Engineer: The surface this antibody Fv covers is helical, with leucines flanked by lysines and polar residues. It belongs to a DUF3572 domain-containing protein from a Rhodospirillaceae bacterium.

The target is: MPPSTNYDIESAETLALKAINFILADENLQQGFMATSGIAPEDFKALLGSPDFLGGVLDFLLGNEEQLIKFCEEYEINPADPARARHAFPGAVLDY

The starting binder is: VH: QVQLVQSGAEVKKPGASVKVSCKVSGYSFSEYSVHWVRQAPGKGLEWMGGFFPLLEGTIYAQKFQGRVTMTEDTSTDTAYMELSSLRSEDTAVYYCATADKSRLTSIVLDPWGQGTLVTVSS VL: QSVVTQPPSVSAAPGQKVTISCSGSSSKFGFGFVSWYQQLPGTAPKLLIYDDDDRPSGIPDRFSGSKSGTSATLGITGLQTGDEADYYCGTTFLPADSYVFGGGTKLTVL

This is the structural model for those sequences.
């Protein structure tokens, strides 16, 4: 099992960009994402380089199991990879 | 220096197929791919298809779906576009153009081949 | 699907400035990345601008690009007779699964 190769920042960025493609391809999913984030389309492009934003994109799918499964099936992604990729981005979990 | 050299002009009858070649030099198909664009006489540019890194596959424009096949032969550094069931409306100059596979979210076409005139006449 | 519209023609005198617009019909144009291409008579297109406002090496800075909302603009200053050509915008939308050219704009230098 080579799960460590899916944790580097470059692979995580690619996976997050695939997630964005998936979200924007579905009108209902796009509307839900944009409503939750409050982001205007013209600001969206600048955010593609933001690790915080990319982490938030993965959080959106990780919080929606049905869509996460569809994403992984459509893009031929190991179902464990989105959660692994999330760790490459900041999203600061306060200590316990 | 990157260079794309296309095959020569072709004259075809309706119902035939054409296969245009685009020989590349100065780069590898592992890092770059070719998109195909056509231009009918006196008309604008029309994208036909090419590789999209995030989809890990070639997408054909809807208008050509089912009639076009795009391939790359790494042993000869040559890309091909084959268009079948030709009609007079397919008369155009066909261009190949280079896209960088490392560009995940935008397609930028640079450089271009010289163009290949395909004439379809009865 | 999205249609990308350009004015069919523009003209100006040598030394002047022109702008050429490229407009998308949907809000998804704001998710898009715009390139600009110059096609001199009888030649293949040549890249002038990519990613809305970036200039490849070898393109003079009198060519500029910008994008706002559903519109993108190519600006050309210090017009020269050699700038007389057709100009096309080309757009990658998000999702990145297609490429769309505008209809083209003929620039005449009077």
């Amino acid at each position: 099992m080579p799960p460590s190769t899916n944790y580097d920042i470059e692979s995580a960025e690619t996976l997050a960009l695939k997630a964005i493609n998936f979200i924007l391809a579905d009108e209902n999913l796009q509307q839900g994402f944009m409503a939750t984030s409050g982001i205007a389309p013209e600001d969206f492009k600048a955010l593609l380089g933001s690790p915080d934003f990319l982490g938030g994109v993965l959080d959106f799918l990780l919080g929606n199991e049905e869509q996460l499964i569809k994403f992984c099936e459509e893009y031929e992604i190991n179902p464990a990879d989105p959660a692994r990729a999330r760790h490459a981005f900041p999203g600061a979990v306060l200590d316990y | 220096q990157v260079q794309l050299v296309q095959s020569g002009a072709e004259v075809k009858k309706p119902g035939a197929s054409v296969k245009v070649s685009c020989k590349v030099s100065g780069y590898s198909f592992s890092e770059y791919s070719v998109h195909w664009v056509r231009q009918a006489p006196g008309k604008g540019l029309e994208w036909m298809g090419g590789f999209f890194p995030l989809l890990e596959g070639t997408i054909y424009a809807q208008k050509f779906q089912g009639r076009v096949t795009m391939t790359e032969d790494t042993s000869t550094d040559t890309a091909y576009m084959e268009l079948s069931s030709l009609r007079s409306e397919d008369t155009a100059v066909y261009y190949c153009a280079t896209a960088d596979k490392s560009r995940l979210t935008s397609i930028v076409l640079d450089p271009w081949g010289q163009g290949t005139l395909v004439t379809v006449s009865s | 699907q999205s249609v990308v519209t350009q004015p069919p023609s523009v003209s100006a005198a040598p030394g002047q400035k022109v702008t050429i617009s490229c407009s998308g019909s949907s809000s998804k144009f704001g998710f898009g990345f715009v390139s600009w291409y110059q096609q001199l008579p009888g030649t293949a297109p040549k890249l002038l601008i990519y990613d809305d406002d970036d200039r490849p090496s070898g393109i003079p800075d009198r060519f500029s690009g910008s994008k706002s909302g559903t519109s993108a603009t190519l600006g050309i200053t210090g017009l020269q007779t050699g700038d007389e050509a057709d100009y096309y915008c080309g757009t990658t939308f998000l999702p990145a699964d297609s490429y769309v050219f505008g209809g083209g704009t003929k620039l005449t230098v009077l």

Analyst: Every structure and binding outcome here is a computational estimate, and none has been measured. H: and L: mark the binder's heavy and light chains, each numbered sequentially, while target residues have no prefix. The heavy loops gather around L17 and K18, and the light loops around N21, L24 and K45.

Engineer: Estimate whether L to Q at position H:104, F to Y at L:31 and G to N at L:32 together improve, impair or maintain binding.

Analyst: They likely impair it severely. Originally H:L104 rests against T14 and L17, and L:F31 against L24, Q30, M34, P41 and F44. Added polarity may suit these largely greasy patches poorly, but the mutant cannot be placed reliably.

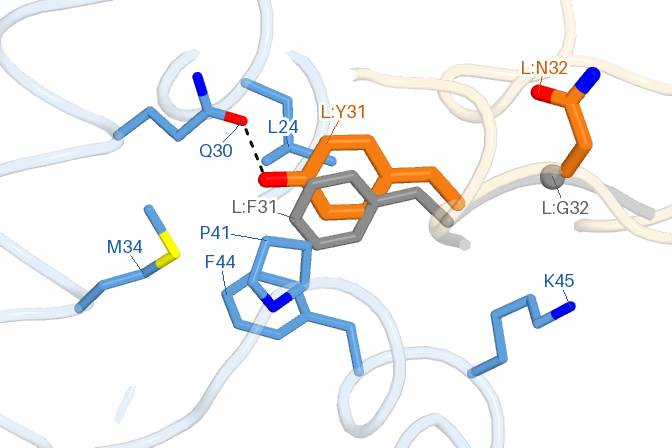
F to Y at L:31 and G to N at L:32 near L24, M34 and F44, with old side chains gray, new ones orange and target residues blue. These views use one predicted model apiece and draw its polar contacts as dashes; the text follows the consensus of the predictions, so the two can differ.

Engineer: I'm deciding whether to order P to R at position L:95. Does it bind better or worse than the incumbent?

Analyst: Far worse, by prediction. This CDR-L3 proline fits against N21, L24 and A25. Arginine keeps only A25, and neighboring L:L94 loses L24, suggesting the compact ring also shapes the loop.

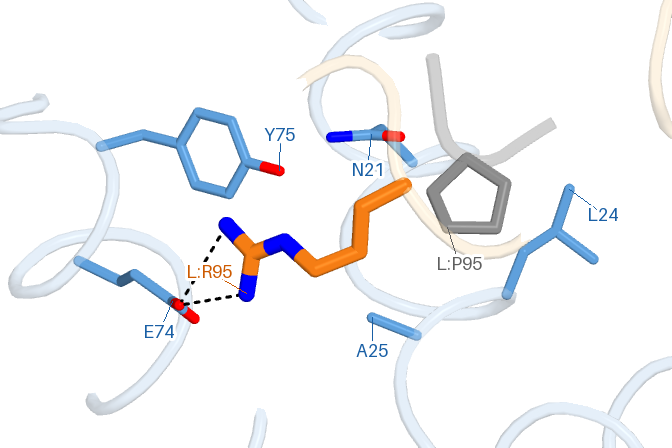
P to R at L:95 beside N21, L24 and A25.

Engineer: Does combining L to S at position H:55, F to W at L:33 and L to T at L:94 leave binding unchanged?

Analyst: No, predicted binding falls sharply. Serine gives up Y75, tryptophan keeps K45 but loses L48, and threonine only grazes L24. Packing thins in several places, so no single mutation takes the blame.

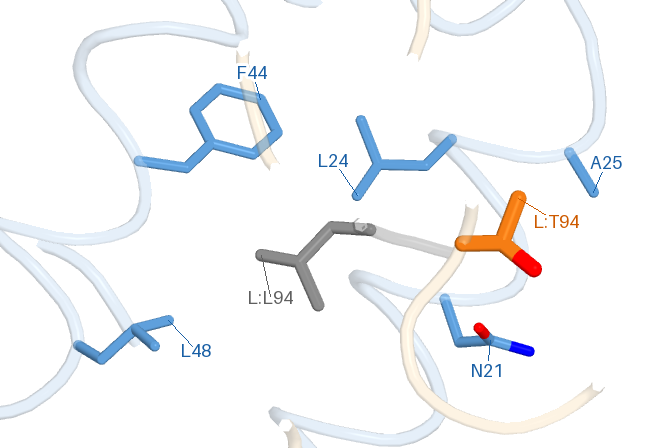
L to T at L:94 near N21, L24 and L48.

Engineer: If G to L at position L:32 were adopted, would it be worth keeping?

Analyst: No, modelled binding declines. Neither residue holds a steady target contact, but L:P95 loses N21 and L24. The cost may be indirect, through glycine's backbone freedom.

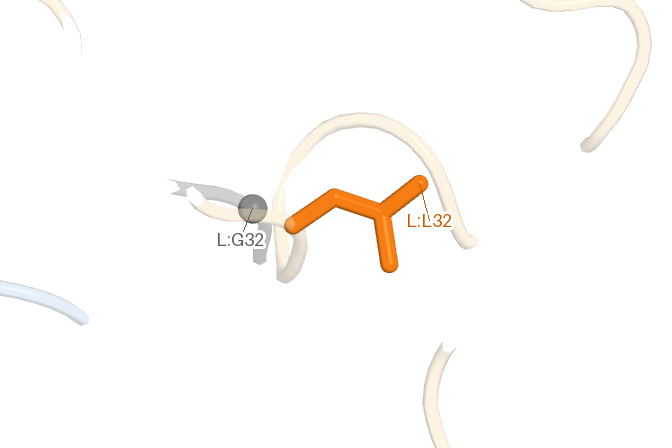
G to L at L:32, with no target residue close enough to draw.

Engineer: Estimate the effect of S to L at position L:27, G to S at L:30 and F to L at L:31.

Analyst: They likely improve binding, and this mutant becomes the incumbent. In CDR-L1, L:L27 lies against E42, where serine only brushed P41, and L:S30 skims K45. L:L31 trades phenylalanine's broad patch for L24 and E42. Elsewhere H:L54 adds K18 and N21, L:L94 adds L48, and H:L55 leaves Y75, so the binder may settle differently.

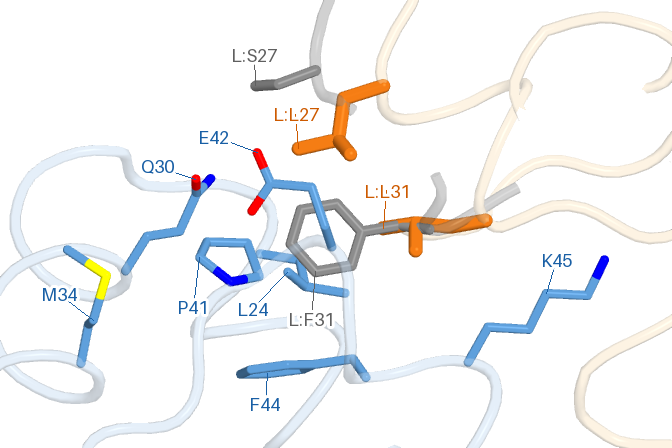
F to L at L:31 and S to L at L:27 near L24, P41 and E42.

Engineer: Should I order L to R at position H:54, E to K at H:56 and L to Q at H:104 together?

Analyst: No, expect far worse binding. No dependable bound arrangement emerges. The incumbent's H:E56 forms a salt bridge with K18, and both leucines cover L17. Positive charges near K18 plausibly repel it, while glutamine offers less nonpolar surface.

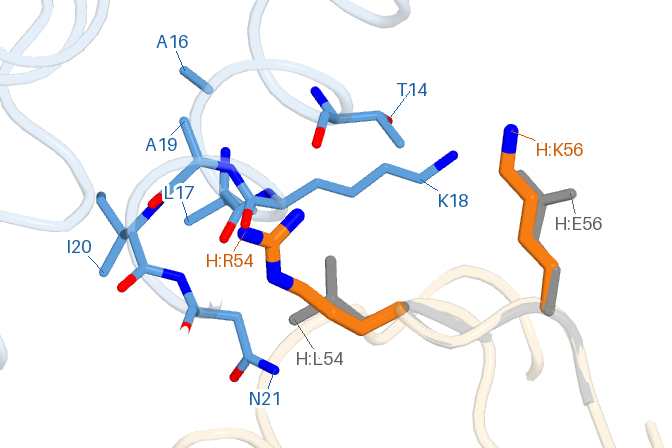
L to R at H:54 and E to K at H:56, laid onto the incumbent's pose near L17, K18 and N21.

Engineer: Is binding unchanged with L to N at position H:104, L to E at L:27 and S to Q at L:30?

Analyst: No, computed binding drops steeply. Asparagine still meets L17 and hydrogen-bonds to T14, L:E27 loses E42, and L:Q30 makes only glancing contact. Burying an amide and placing an acid near E42 could both be costly.

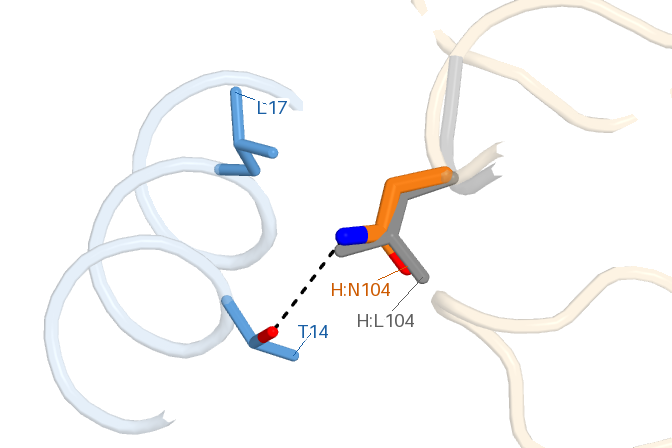
L to N at H:104 beside T14 and L17.

Engineer: Would L to G at position H:104, L to F at L:31 and F to V at L:33 be worth keeping?

Analyst: No, predicted binding declines greatly. Glycine abandons T14 and L17, and its CDR-H3 neighbor H:T105 also loses L17. Valine no longer reaches L48. L:F31 recovers P41 and F44, but the set appears to leave both those target leucines less covered.

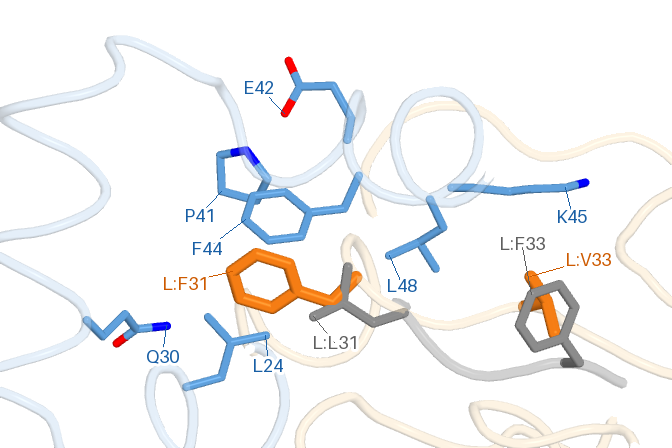
L to F at L:31 and F to V at L:33 near L24, F44, K45 and L48.

Engineer: Estimate what L to Y at position H:54 does alone.

Analyst: It likely impairs binding badly. Tyrosine keeps L17 and gains a hydrogen bond to N21, but loses K18. H:L104 also slips off T14 and L:P95 off A25, as though the larger ring in CDR-H2 displaces other loops.

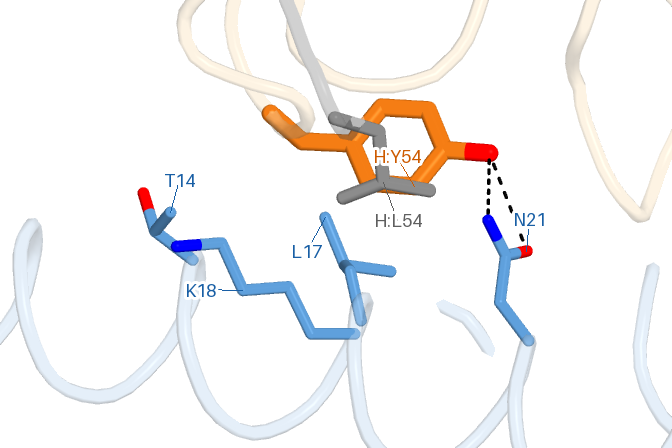
L to Y at H:54 among L17, K18 and N21.

Engineer: I'm considering ordering A to V at position L:96. Better or worse?

Analyst: Better, in the prediction, and it joins the incumbent. Both residues make the same backbone hydrogen bond to N21, so the contacts don't explain the gain.

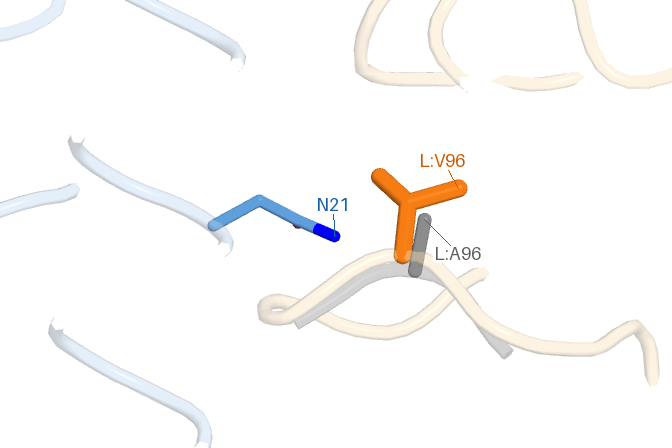
A to V at L:96 beside N21.

Engineer: Does reverting L to F at position L:31 leave binding unchanged?

Analyst: No, modelled binding goes down. Phenylalanine keeps L24 and adds M34, P41 and F44, yet both it and L:L27 lose E42, and L:G32 loses its backbone hydrogen bond to K45. The smaller leucine may let this loop sit more favorably.

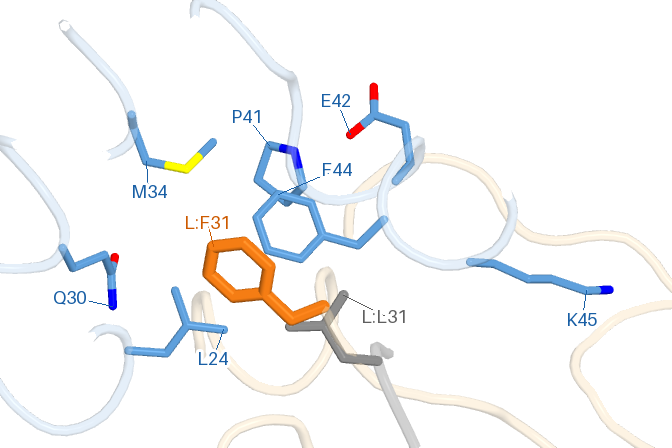
L to F at L:31 near L24, M34, E42 and F44.

Engineer: If F to Y at position L:33 were adopted, would it be worth keeping?

Analyst: Not especially; predicted binding barely changes, so phenylalanine stays. Tyrosine loses L48 but still lies against K45, suggesting an aromatic ring along the lysine's hydrocarbon stem is sufficient here.

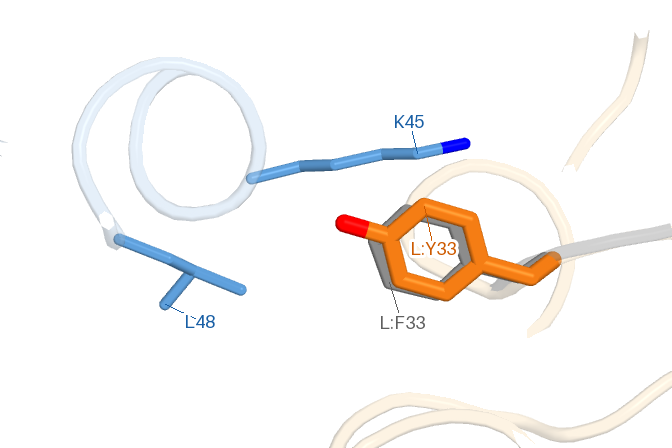
F to Y at L:33 beside K45 and L48.

Engineer: Estimate the result of F to Q at position L:33, L to I at L:94 and V to S at L:96.

Analyst: Binding likely suffers heavily. Glutamine keeps K45 and isoleucine keeps L24, but both lose L48, while serine preserves the backbone bond to N21. Weaker hydrophobic cover is a plausible shared cause.

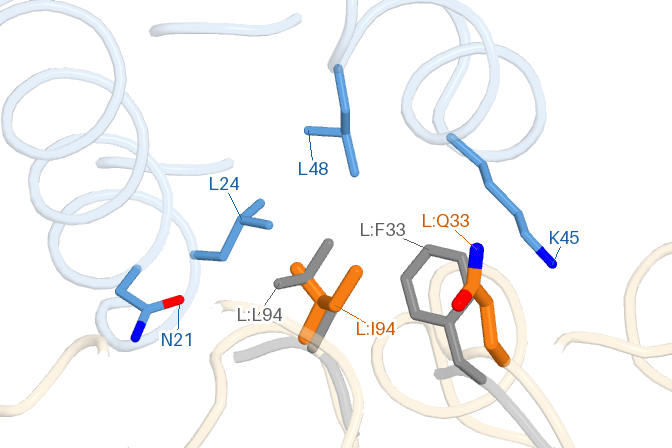
L to I at L:94 and F to Q at L:33 near L24, K45 and L48.

Engineer: If I order just L to V at position L:94, is it better or worse than the incumbent?

Analyst: Expect much worse binding. Leucine spans L24 and L48, whereas the shorter valine scarcely reaches L24. H:T105, L:L31 and L:P95 each lose a contact too, so leucine's reach seems to support the surrounding packing.

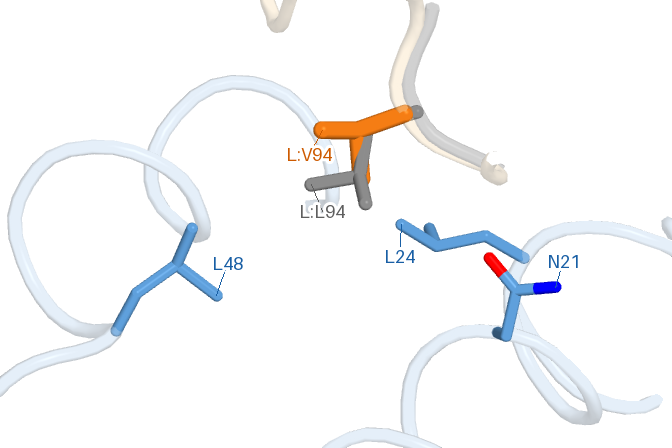
L to V at L:94 near N21, L24 and L48.

Engineer: Does binding hold steady with L to W at position H:54, L to Q at L:94 and P to S at L:95?

Analyst: No, computed binding plunges. The mutant has no trustworthy placement, so its contacts are unknown. Extra bulk near L17 and polar groups over L24 are both possible causes.

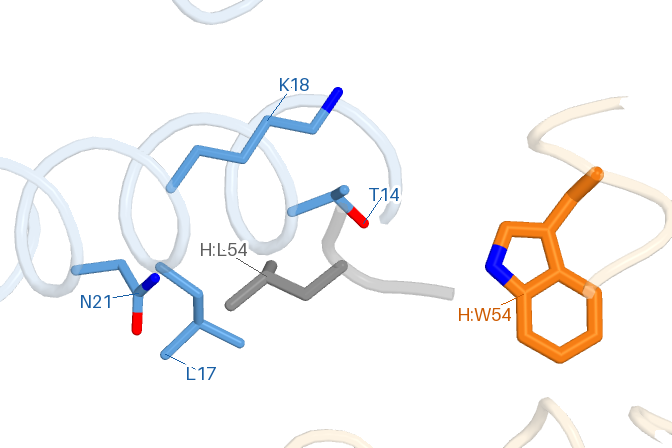
L to W at H:54, laid onto the incumbent's pose near L17, K18 and N21.

Engineer: Which design is best overall?

Analyst: The one carrying S to L at L:27, G to S at L:30, F to L at L:31 and A to V at L:96. It is predicted to bind far better than the start, with a confidently modelled interface.

Its sequence is: VH: QVQLVQSGAEVKKPGASVKVSCKVSGYSFSEYSVHWVRQAPGKGLEWMGGFFPLLEGTIYAQKFQGRVTMTEDTSTDTAYMELSSLRSEDTAVYYCATADKSRLTSIVLDPWGQGTLVTVSS VL: QSVVTQPPSVSAAPGQKVTISCSGSSLKFSLGFVSWYQQLPGTAPKLLIYDDDDRPSGIPDRFSGSKSGTSATLGITGLQTGDEADYYCGTTFLPVDSYVFGGGTKLTVL

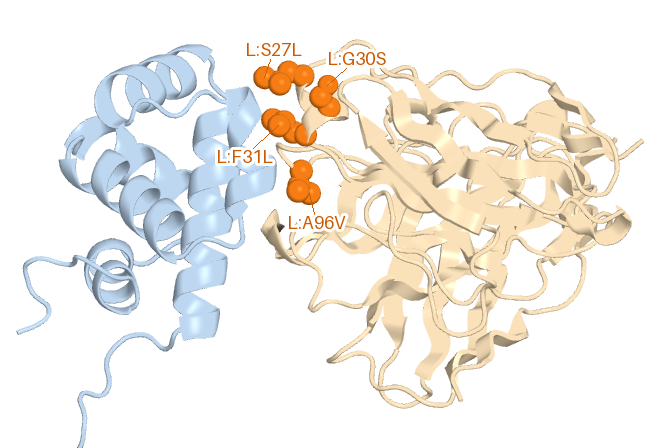
The whole final complex, with the target pale blue, the binder pale orange and side chains that differ from the start as orange spheres.

Engineer: What does this target want from a binder?

Analyst: The predictions favor closely fitted nonpolar cover for L17, L24 and L48: leucines at H:54, H:104, L:31 and L:94, with proline at L:95. Around that core, they favor phenylalanine or tyrosine at L:33 against K45, and valine over alanine at L:96. The best design also sets L:L27 against E42 and pairs H:E56 with K18 and L:D52 with K45, though none of these is tested alone.

They argue against larger rings at H:54 or L:31, a shorter side chain at L:94, arginine at L:95 and leucine in place of L:G32. Polar residues or glycine at H:104 also look unfavorable, although that evidence comes only from combined mutations.